Researcher: The target is a CinA family protein from Gammaproteobacteria: MQDIARNVVKNAINCKVNLSVAESCTGGLISKLITDIPGSSNCFSQGLVTYSDDAKTKLLGINTEDLLRFGAVSEFTAKKMAERVAKINNSDFSLAVTGIAGPTGGTVEKPVGTVWIAWGVKIQDKFALESELFVFSGDRNEIRNQSAIMALLGINERIKISKSV

The starting nanobody, numbered sequentially, is: QVQLQESGGGLVQAGGSLRLSCAVSGIIFSRAVLYWYRQAPGKQRELVAIILNEVNGWYADSAKGRFTISRDNTKNTVYLQMDNLKPEDTAVYYCNALWDDEEYWGQGTQVTVSS

Computed backbone of the complex, before any changes:
């Protein structure tokens, strides 16, 4: 995990871009992995832990009726979290993670290990949003670690593509 | 003691194939996240592929369509099948396991692809 975070920080600094993170099920793990890297303050100023639905509304401005309609663990909510954290921080890139780390909270439709990850890339004055659904296996910490790995890989890929343009 | 032992490296001509193996002991292998990294001379170590479970994985752009990561939980072994090898694939290849919030590294195996 540390090598992946180190590459994210290195590439973000080299590209002179800023990152922001919105976390739910990962509980701040992604923000910790980024801030463990010396010099990360040059590309990363804020990670938000929106652990409850109320926190998603209060900190990110996500509409309460939309959270009830789509659920906290959904493509809609993940994309909205990535969009909102980027706008609040005026960031070039963002990521968001929302899911069910367990051991409880799963359903037949959304079992334990269901995680939505979204990435935002600033293009002029708008954000391009992409998302991916995962169903990870293992315990709570293993699901959180896998979520952080895939989120960091995804933002690193998008930073690298932006450099190639 | 956690041990990771890579094998299957060597010299191969461009366009050839190799299969790397990494035997892992001292962990609950079926619950580990398994990685292949490589490091070419004078370059930084780069991630090649990840297998999270039997369904979920990830490949670097340089590996997509040519390399396949797989695992055999009965043999506690992770594999990297490398097809259509190119001289730029020349590197030391490392396996890595994430288990119980710790990362463990193998010693590496040399892969050399000649023109």
């Amino acid at each position: 995990m540390q090598d992946i975070a180190r590459n994210v920080v290195k590439n973000a600094i080299n590209c002179k871009v800023n990152l922001s993170v919105a976390e739910s099920c990962t509980g701040g793990l992604i923000s910790k992995l980024i801030t463990d890297i010396p010099g990360s303050s040059n590309c990363f100023s804020q990670g938000l832990v929106t652990y409850s639905d109320d926190a998603k509304t209060k900190l990110l401005g996500i509409n309460t009726e939309d959270l009830l309609r789509f659920g906290a663990v959904s493509e809609f909510t993940a994309k909205k979290m990535a969009e909102r954290v980027a706008k609040i921080n005026n960031s070039d890139f963002s990521l968001a993670v929302t899911g069910i780390a367990g051991p409880t909270g799963g359903t037949v439709e959304k079992p334990v290990g269901t995680v939505w990850i979204a990435w935002g890339v600033k293009i002029q004055d708008k954000f391009a949003l992409e998302s991916e659904l995962f169903v990870f296996s293992g315990d709570r910490n293993e699901i959180r670690n896998q979520s952080a790995i895939m989120a960091l890989l995804g933002i690193n890929e998008r930073i690298k593509i932006s450099k190639s343009v | 003691q956690v041990q990771l032992q890579e094998s299957g490296g060597g010299l191969v001509q461009a366009g050839g194939s190799l299969r790397l193996s990494c035997a892992v002991s001292g962990i609950i292998f079926s619950r580990a996240v398994l990685y292949w990294y490589r490091q070419a001379p004078g370059k930084q170590r780069e991630l090649v592929a990840i297998i999270l479970n039997e369904v979920n994985g990830w490949y670097a752009d340089s590996a997509k369509g040519r390399f396949t990561i797989s695992r055999d939980n009965t043999k506690n072994t992770v594999y990297l099948q490398m097809d259509n090898l190119k001289p730029e694939d020349t590197a030391v290849y490392y396996c890595n396991a994430l288990w119980d919030d710790e990362e463990y590294w193998g010693q590496g195996t040399q892969v050399t692809v000649s023109s």

Modeller: All structures and binding effects here are model predictions, and experiments could show otherwise.

Researcher: What happens with L to S at position 98 and E to R at position 103, both in the binder's CDR3?

Modeller: Computed binding goes down sharply. L98 originally packs against the target's M1, and E103 hydrogen-bonds to that residue's backbone. A small polar group and a reversed charge may suit this chain end poorly, but the variant cannot be placed reliably.

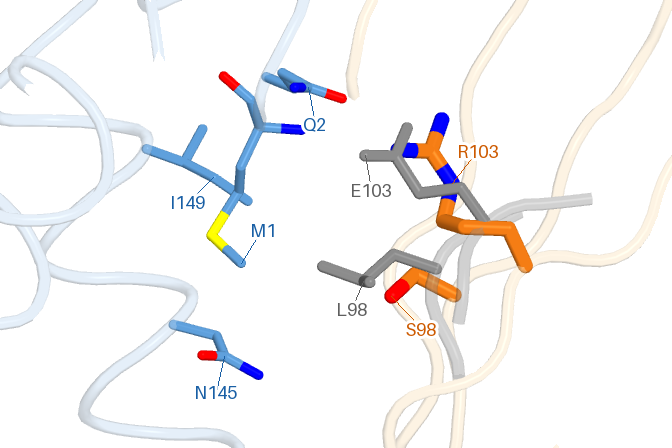
Substitutions at 98 and 103 near target M1 and Q2, with old side chains gray, new ones orange and target residues blue. Each close-up shows one of several predicted models, with close polar atoms joined by dashes; the text follows the consensus of the predictions, so the two can differ.

Researcher: How about R to G at position 31 in CDR1, with L to I at position 52 in CDR2?

Modeller: That design is far less likely to bind, by the model. Glycine gives up R31's salt bridges to target D139 and E142, a plausible cause. I52 keeps leucine's partners and adds target I149. Other contacts rearrange, with binder Q44 and W58 losing hydrogen bonds.

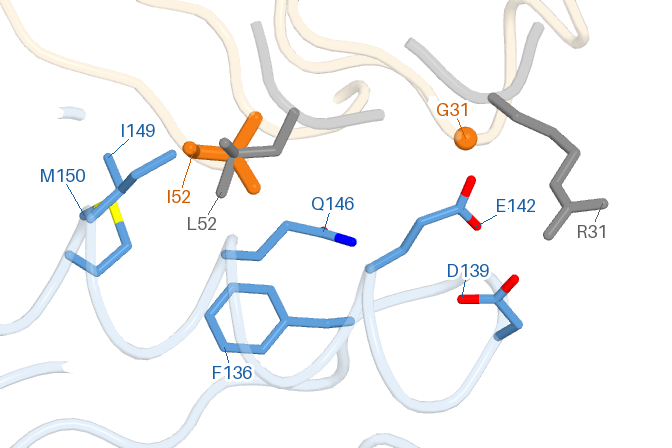
Substitutions at 31 and 52 beside target F136, D139, E142 and M150.

Researcher: And R to N at position 31, plus N to R at position 53 in CDR2?

Modeller: The pair is predicted to be very harmful. Neutral asparagine cannot replace R31's salt bridges, and a long arginine arrives where N53 only grazes the target around S137. With no dependable pose, the blame is uncertain.

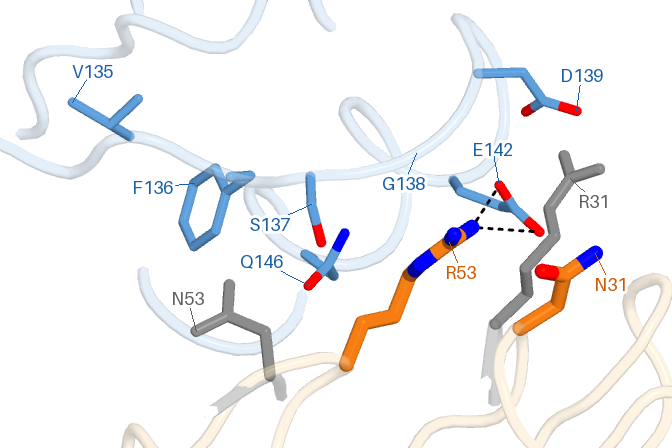
Substitutions at 31 and 53 near target S137, D139 and E142.

Researcher: Take Y to L at position 35, L to V at position 52, L to F at position 98 and D to W at position 101.

Modeller: Computed binding drops steeply, leaving no trustworthy complex. CDR1's Y35 has little contact to lose. Valine may fall short of L52's target partners F136, Q146 and M150, while bulky CDR3 rings could crowd target M1 and disrupt D101's hydrogen bond to target N145.

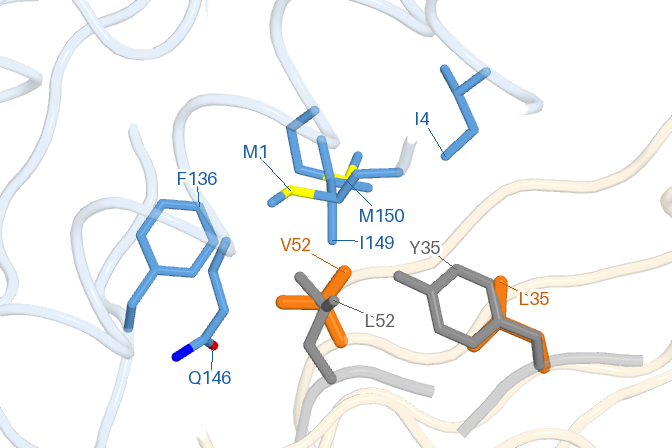
Substitutions at 35 and 52 with target I4, F136, I149 and M150.

Researcher: What of R to Y at position 31, L to S at position 52, W to H at position 58 and E to V at position 103?

Modeller: By the model, binding is much less likely. All four original residues make contacts, including CDR2's W58, which lies against target M150 and L153 and hydrogen-bonds to E157. Losing charge and hydrophobic surface together may be too much, though the new pose is unreliable.

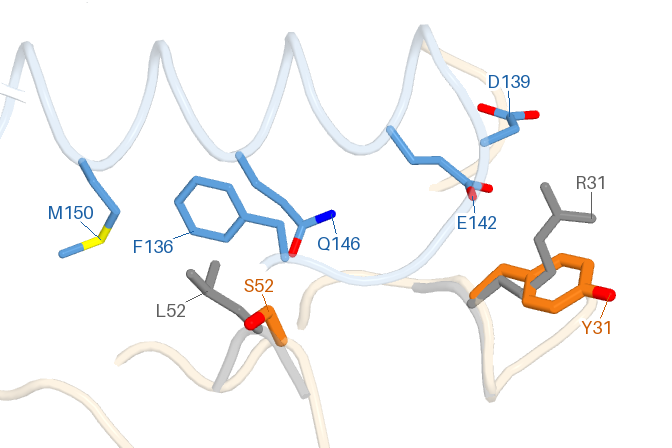
Substitutions at 31 and 52, overlaid on the earlier pose, near target F136, D139 and E142.

Researcher: Suppose it is W to M at position 58 and L to W at position 98?

Modeller: Together they are predicted to be strongly harmful, and no convincing pose emerges. Methionine lacks W58's broad ring and the NH that can bond to target E157. Tryptophan may also be oversized for L98's place against target M1.

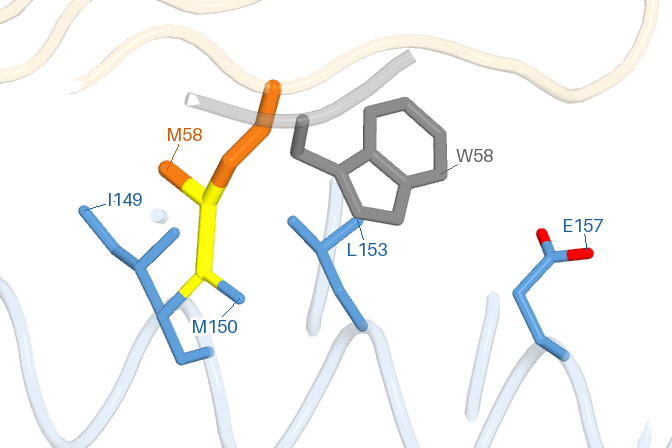
W to M at position 58 beside target M150, L153 and E157.

Researcher: How does R to G at position 31 fare with L to Y at position 98?

Modeller: Computed binding goes far down. The charge facing target D139 and E142 disappears again, and another aromatic replaces the leucine at target M1. Either could matter, and the placement is too uncertain to say.

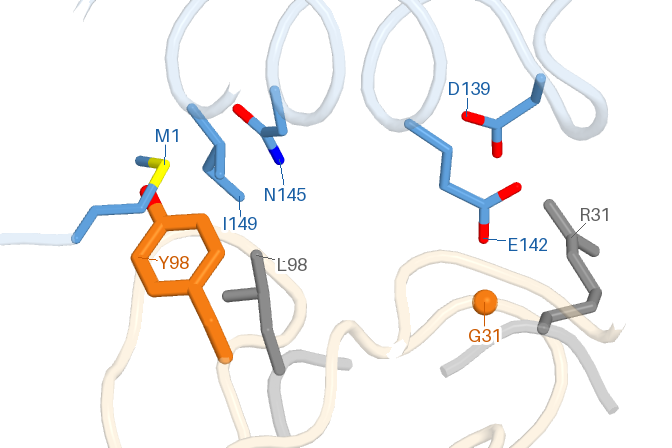
Substitutions at 31 and 98 near target M1, D139 and E142.

Researcher: What about I to V at position 50 and G to W at position 57, both in CDR2?

Modeller: This design is more likely to bind, by the model, and becomes the current lead. V50 brushes target L153, losing isoleucine's faint contact with I4 and I149, and W57 only skims target M150, as glycine does. Binder D101 gains a hydrogen bond to target N141, but the substituted residues' own contacts do not explain the gain.

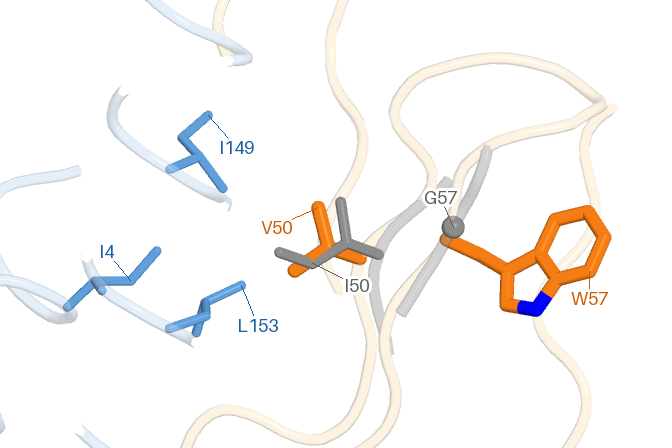
Substitutions at 50 and 57 with target I4, I149 and L153.

Researcher: On that lead, what comes of V to L at position 33 in CDR1 and L to M at position 98?

Modeller: They are predicted to be very harmful. Residue 33 trades its packing on target I149 for Q146, while M98 keeps target M1 and adds N145. Leaving the hydrophobic I149 for a polar neighbour may be costly, though neither substitution is isolated.

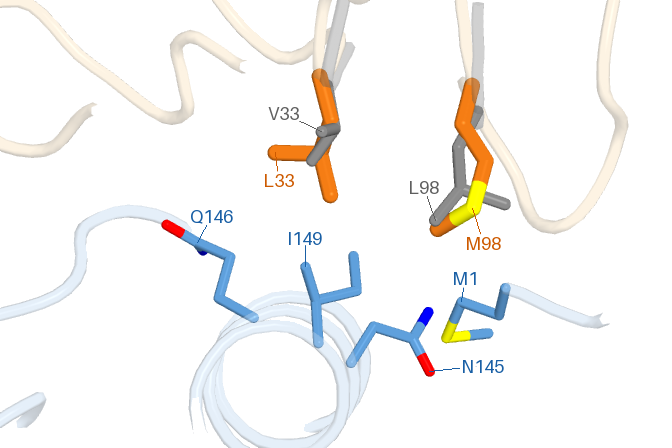
Substitutions at 33 and 98 beside target M1, N145, Q146 and I149.

Researcher: And L to R at position 52 with N to E at position 53?

Modeller: Binding becomes far less likely, by the model, with no credible pose. L52 nestles among target F136, Q146, I149 and M150, a mostly nonpolar site where a charge probably fits badly. Glutamate replaces a lightly engaged asparagine and might repel target E142.

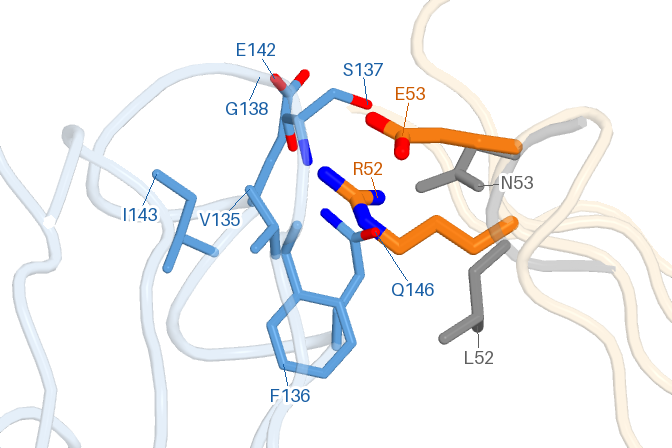
Substitutions at 52 and 53, overlaid on the earlier pose, near target F136, E142 and Q146.

Researcher: Consider Y to L at position 59 in CDR2 and E to R at position 103.

Modeller: Computed binding falls heavily, and the pose is unresolved. Y59 hardly reaches target E157, whereas E103 hydrogen-bonds to the backbone of target M1. Both variants with R103 fare badly, which casts suspicion on the charge reversal without isolating it.

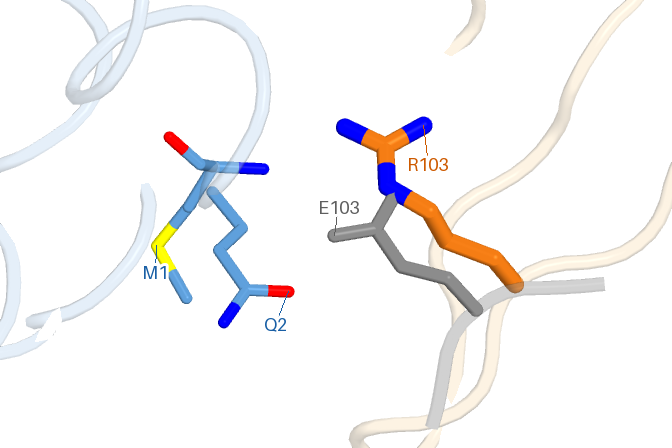
E to R at position 103 beside target M1 and Q2.

Researcher: What follows from Y to F at position 35 and E to Q at position 54 in CDR2?

Modeller: The pair is predicted to be helpful, giving a new current lead. Without the hydroxyl, F35 still lightly touches target I4 and I149, though no longer M1. Neither residue at 54 holds a stable contact, and binder N56 loses its hydrogen bond to target V135. A less polar ring may suit the isoleucines, but the contacts offer no clear explanation.

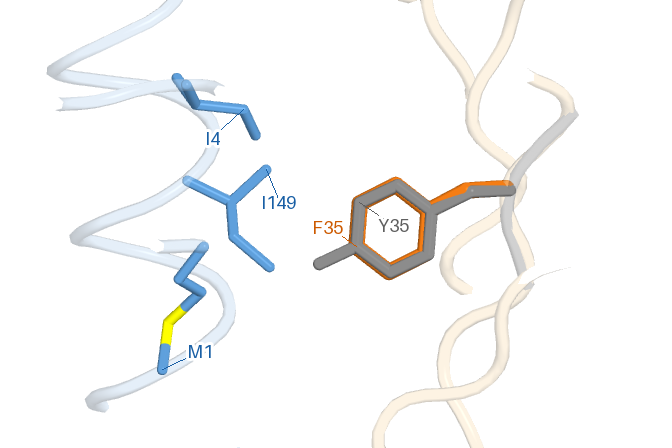
Y to F at position 35 near target M1, I4 and I149.

Researcher: How about V to I at position 33 and L to I at position 52?

Modeller: Computed binding goes down. I33 keeps target I149 and adds Q146, and I52 retains leucine's partners, but binder W58 stops packing against target M150. Altered branching at 52 might disturb that shared patch.

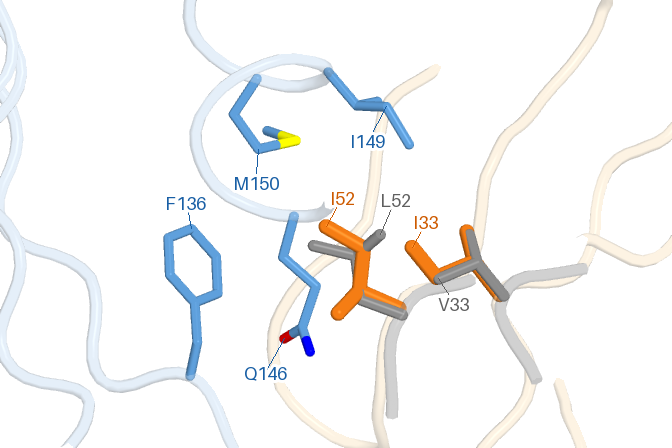
Substitutions at 33 and 52 with target F136, Q146, I149 and M150.

Researcher: And V to I at position 33, N to L at position 53, Q to E at position 54 and W to T at position 57?

Modeller: By the model, this is more likely to bind, and it becomes the current lead. I33 again adds target Q146 to I149. Unlike the loosely touching asparagine, L53 packs against target E142 and Q146, its backbone hydrogen-bonding to Q146. The restored E54 now packs against and hydrogen-bonds to target S137, while T57 gives up a marginal contact. A better seated CDR2 is plausible, but the credit is shared.

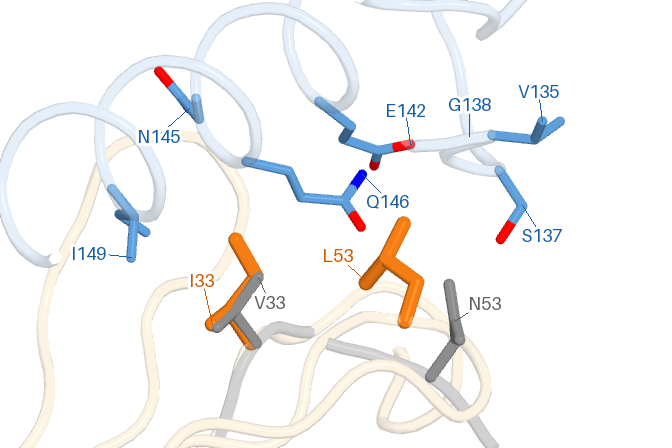
Substitutions at 33 and 53 near target S137, E142, Q146 and I149.

Researcher: What about R to V at position 31, W to Y at position 58, Y to T at position 59 and D to Y at position 101?

Modeller: The set is predicted to be very harmful. V31 still packs against target E142 but forms no salt bridges. Y58 keeps the bond to target E157 yet loses M150, and T59 drops a faint contact. Y101 rests on target N141 without aspartate's hydrogen bonds to N141 and N145. Packing apparently cannot replace these polar links.

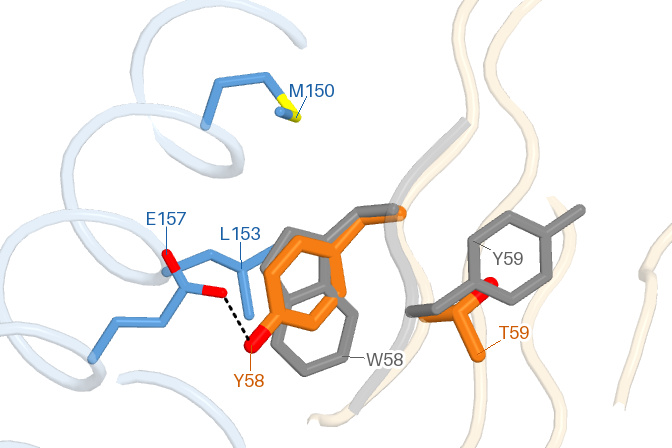
Substitutions at 58 and 59 beside target M150, L153 and E157.

Researcher: Take R to Y at position 31, L to G at position 53, Y to R at position 59 and D to Y at position 101.

Modeller: Computed binding goes down greatly, and the binder has no reliable placement. R31's salt bridges, L53's packing and D101's hydrogen bonds all depend on side chains now gone, which probably matters more than the peripheral Y59.

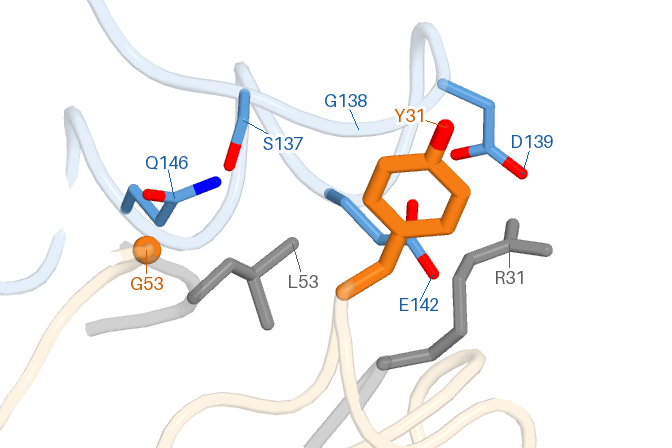
Substitutions at 31 and 53 near target D139, E142 and Q146.

Researcher: Which design is best overall?

Modeller: The current lead, carrying I33, F35, V50, L53 and T57. It has a confidently modelled interface and is far more likely to bind than the start, by the model: QVQLQESGGGLVQAGGSLRLSCAVSGIIFSRAILFWYRQAPGKQRELVAVILLEVNTWYADSAKGRFTISRDNTKNTVYLQMDNLKPEDTAVYYCNALWDDEEYWGQGTQVTVSS

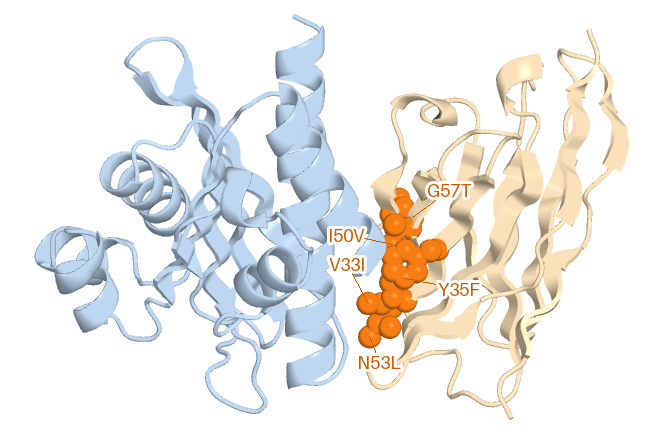
The final complex, with target pale blue, binder pale orange and side chains differing from the start as orange spheres.

Researcher: What does this target want from a binder?

Modeller: The predictions favor a hydrophobic centre with polar anchors around it. Binder I33, F35, L52 and W58 cover target F136, I149, M150 and L153, while L53 packs against target E142 and Q146. Position 31 favors arginine for target D139 and E142. Acidic side chains at binder 54, 101 and 103 hydrogen-bond to target S137, N141 and N145, and the M1 backbone, respectively. Binder L98 covers target M1, and framework Y37, Q44, R45 and L47 hold target D3, I4 and K10.

The predictions disfavor removing R31, reversing the charge at 103, putting aromatics at 98 or 101, and replacing L52 or W58, even conservatively. Every trial combines substitutions, so each individual preference remains an inference.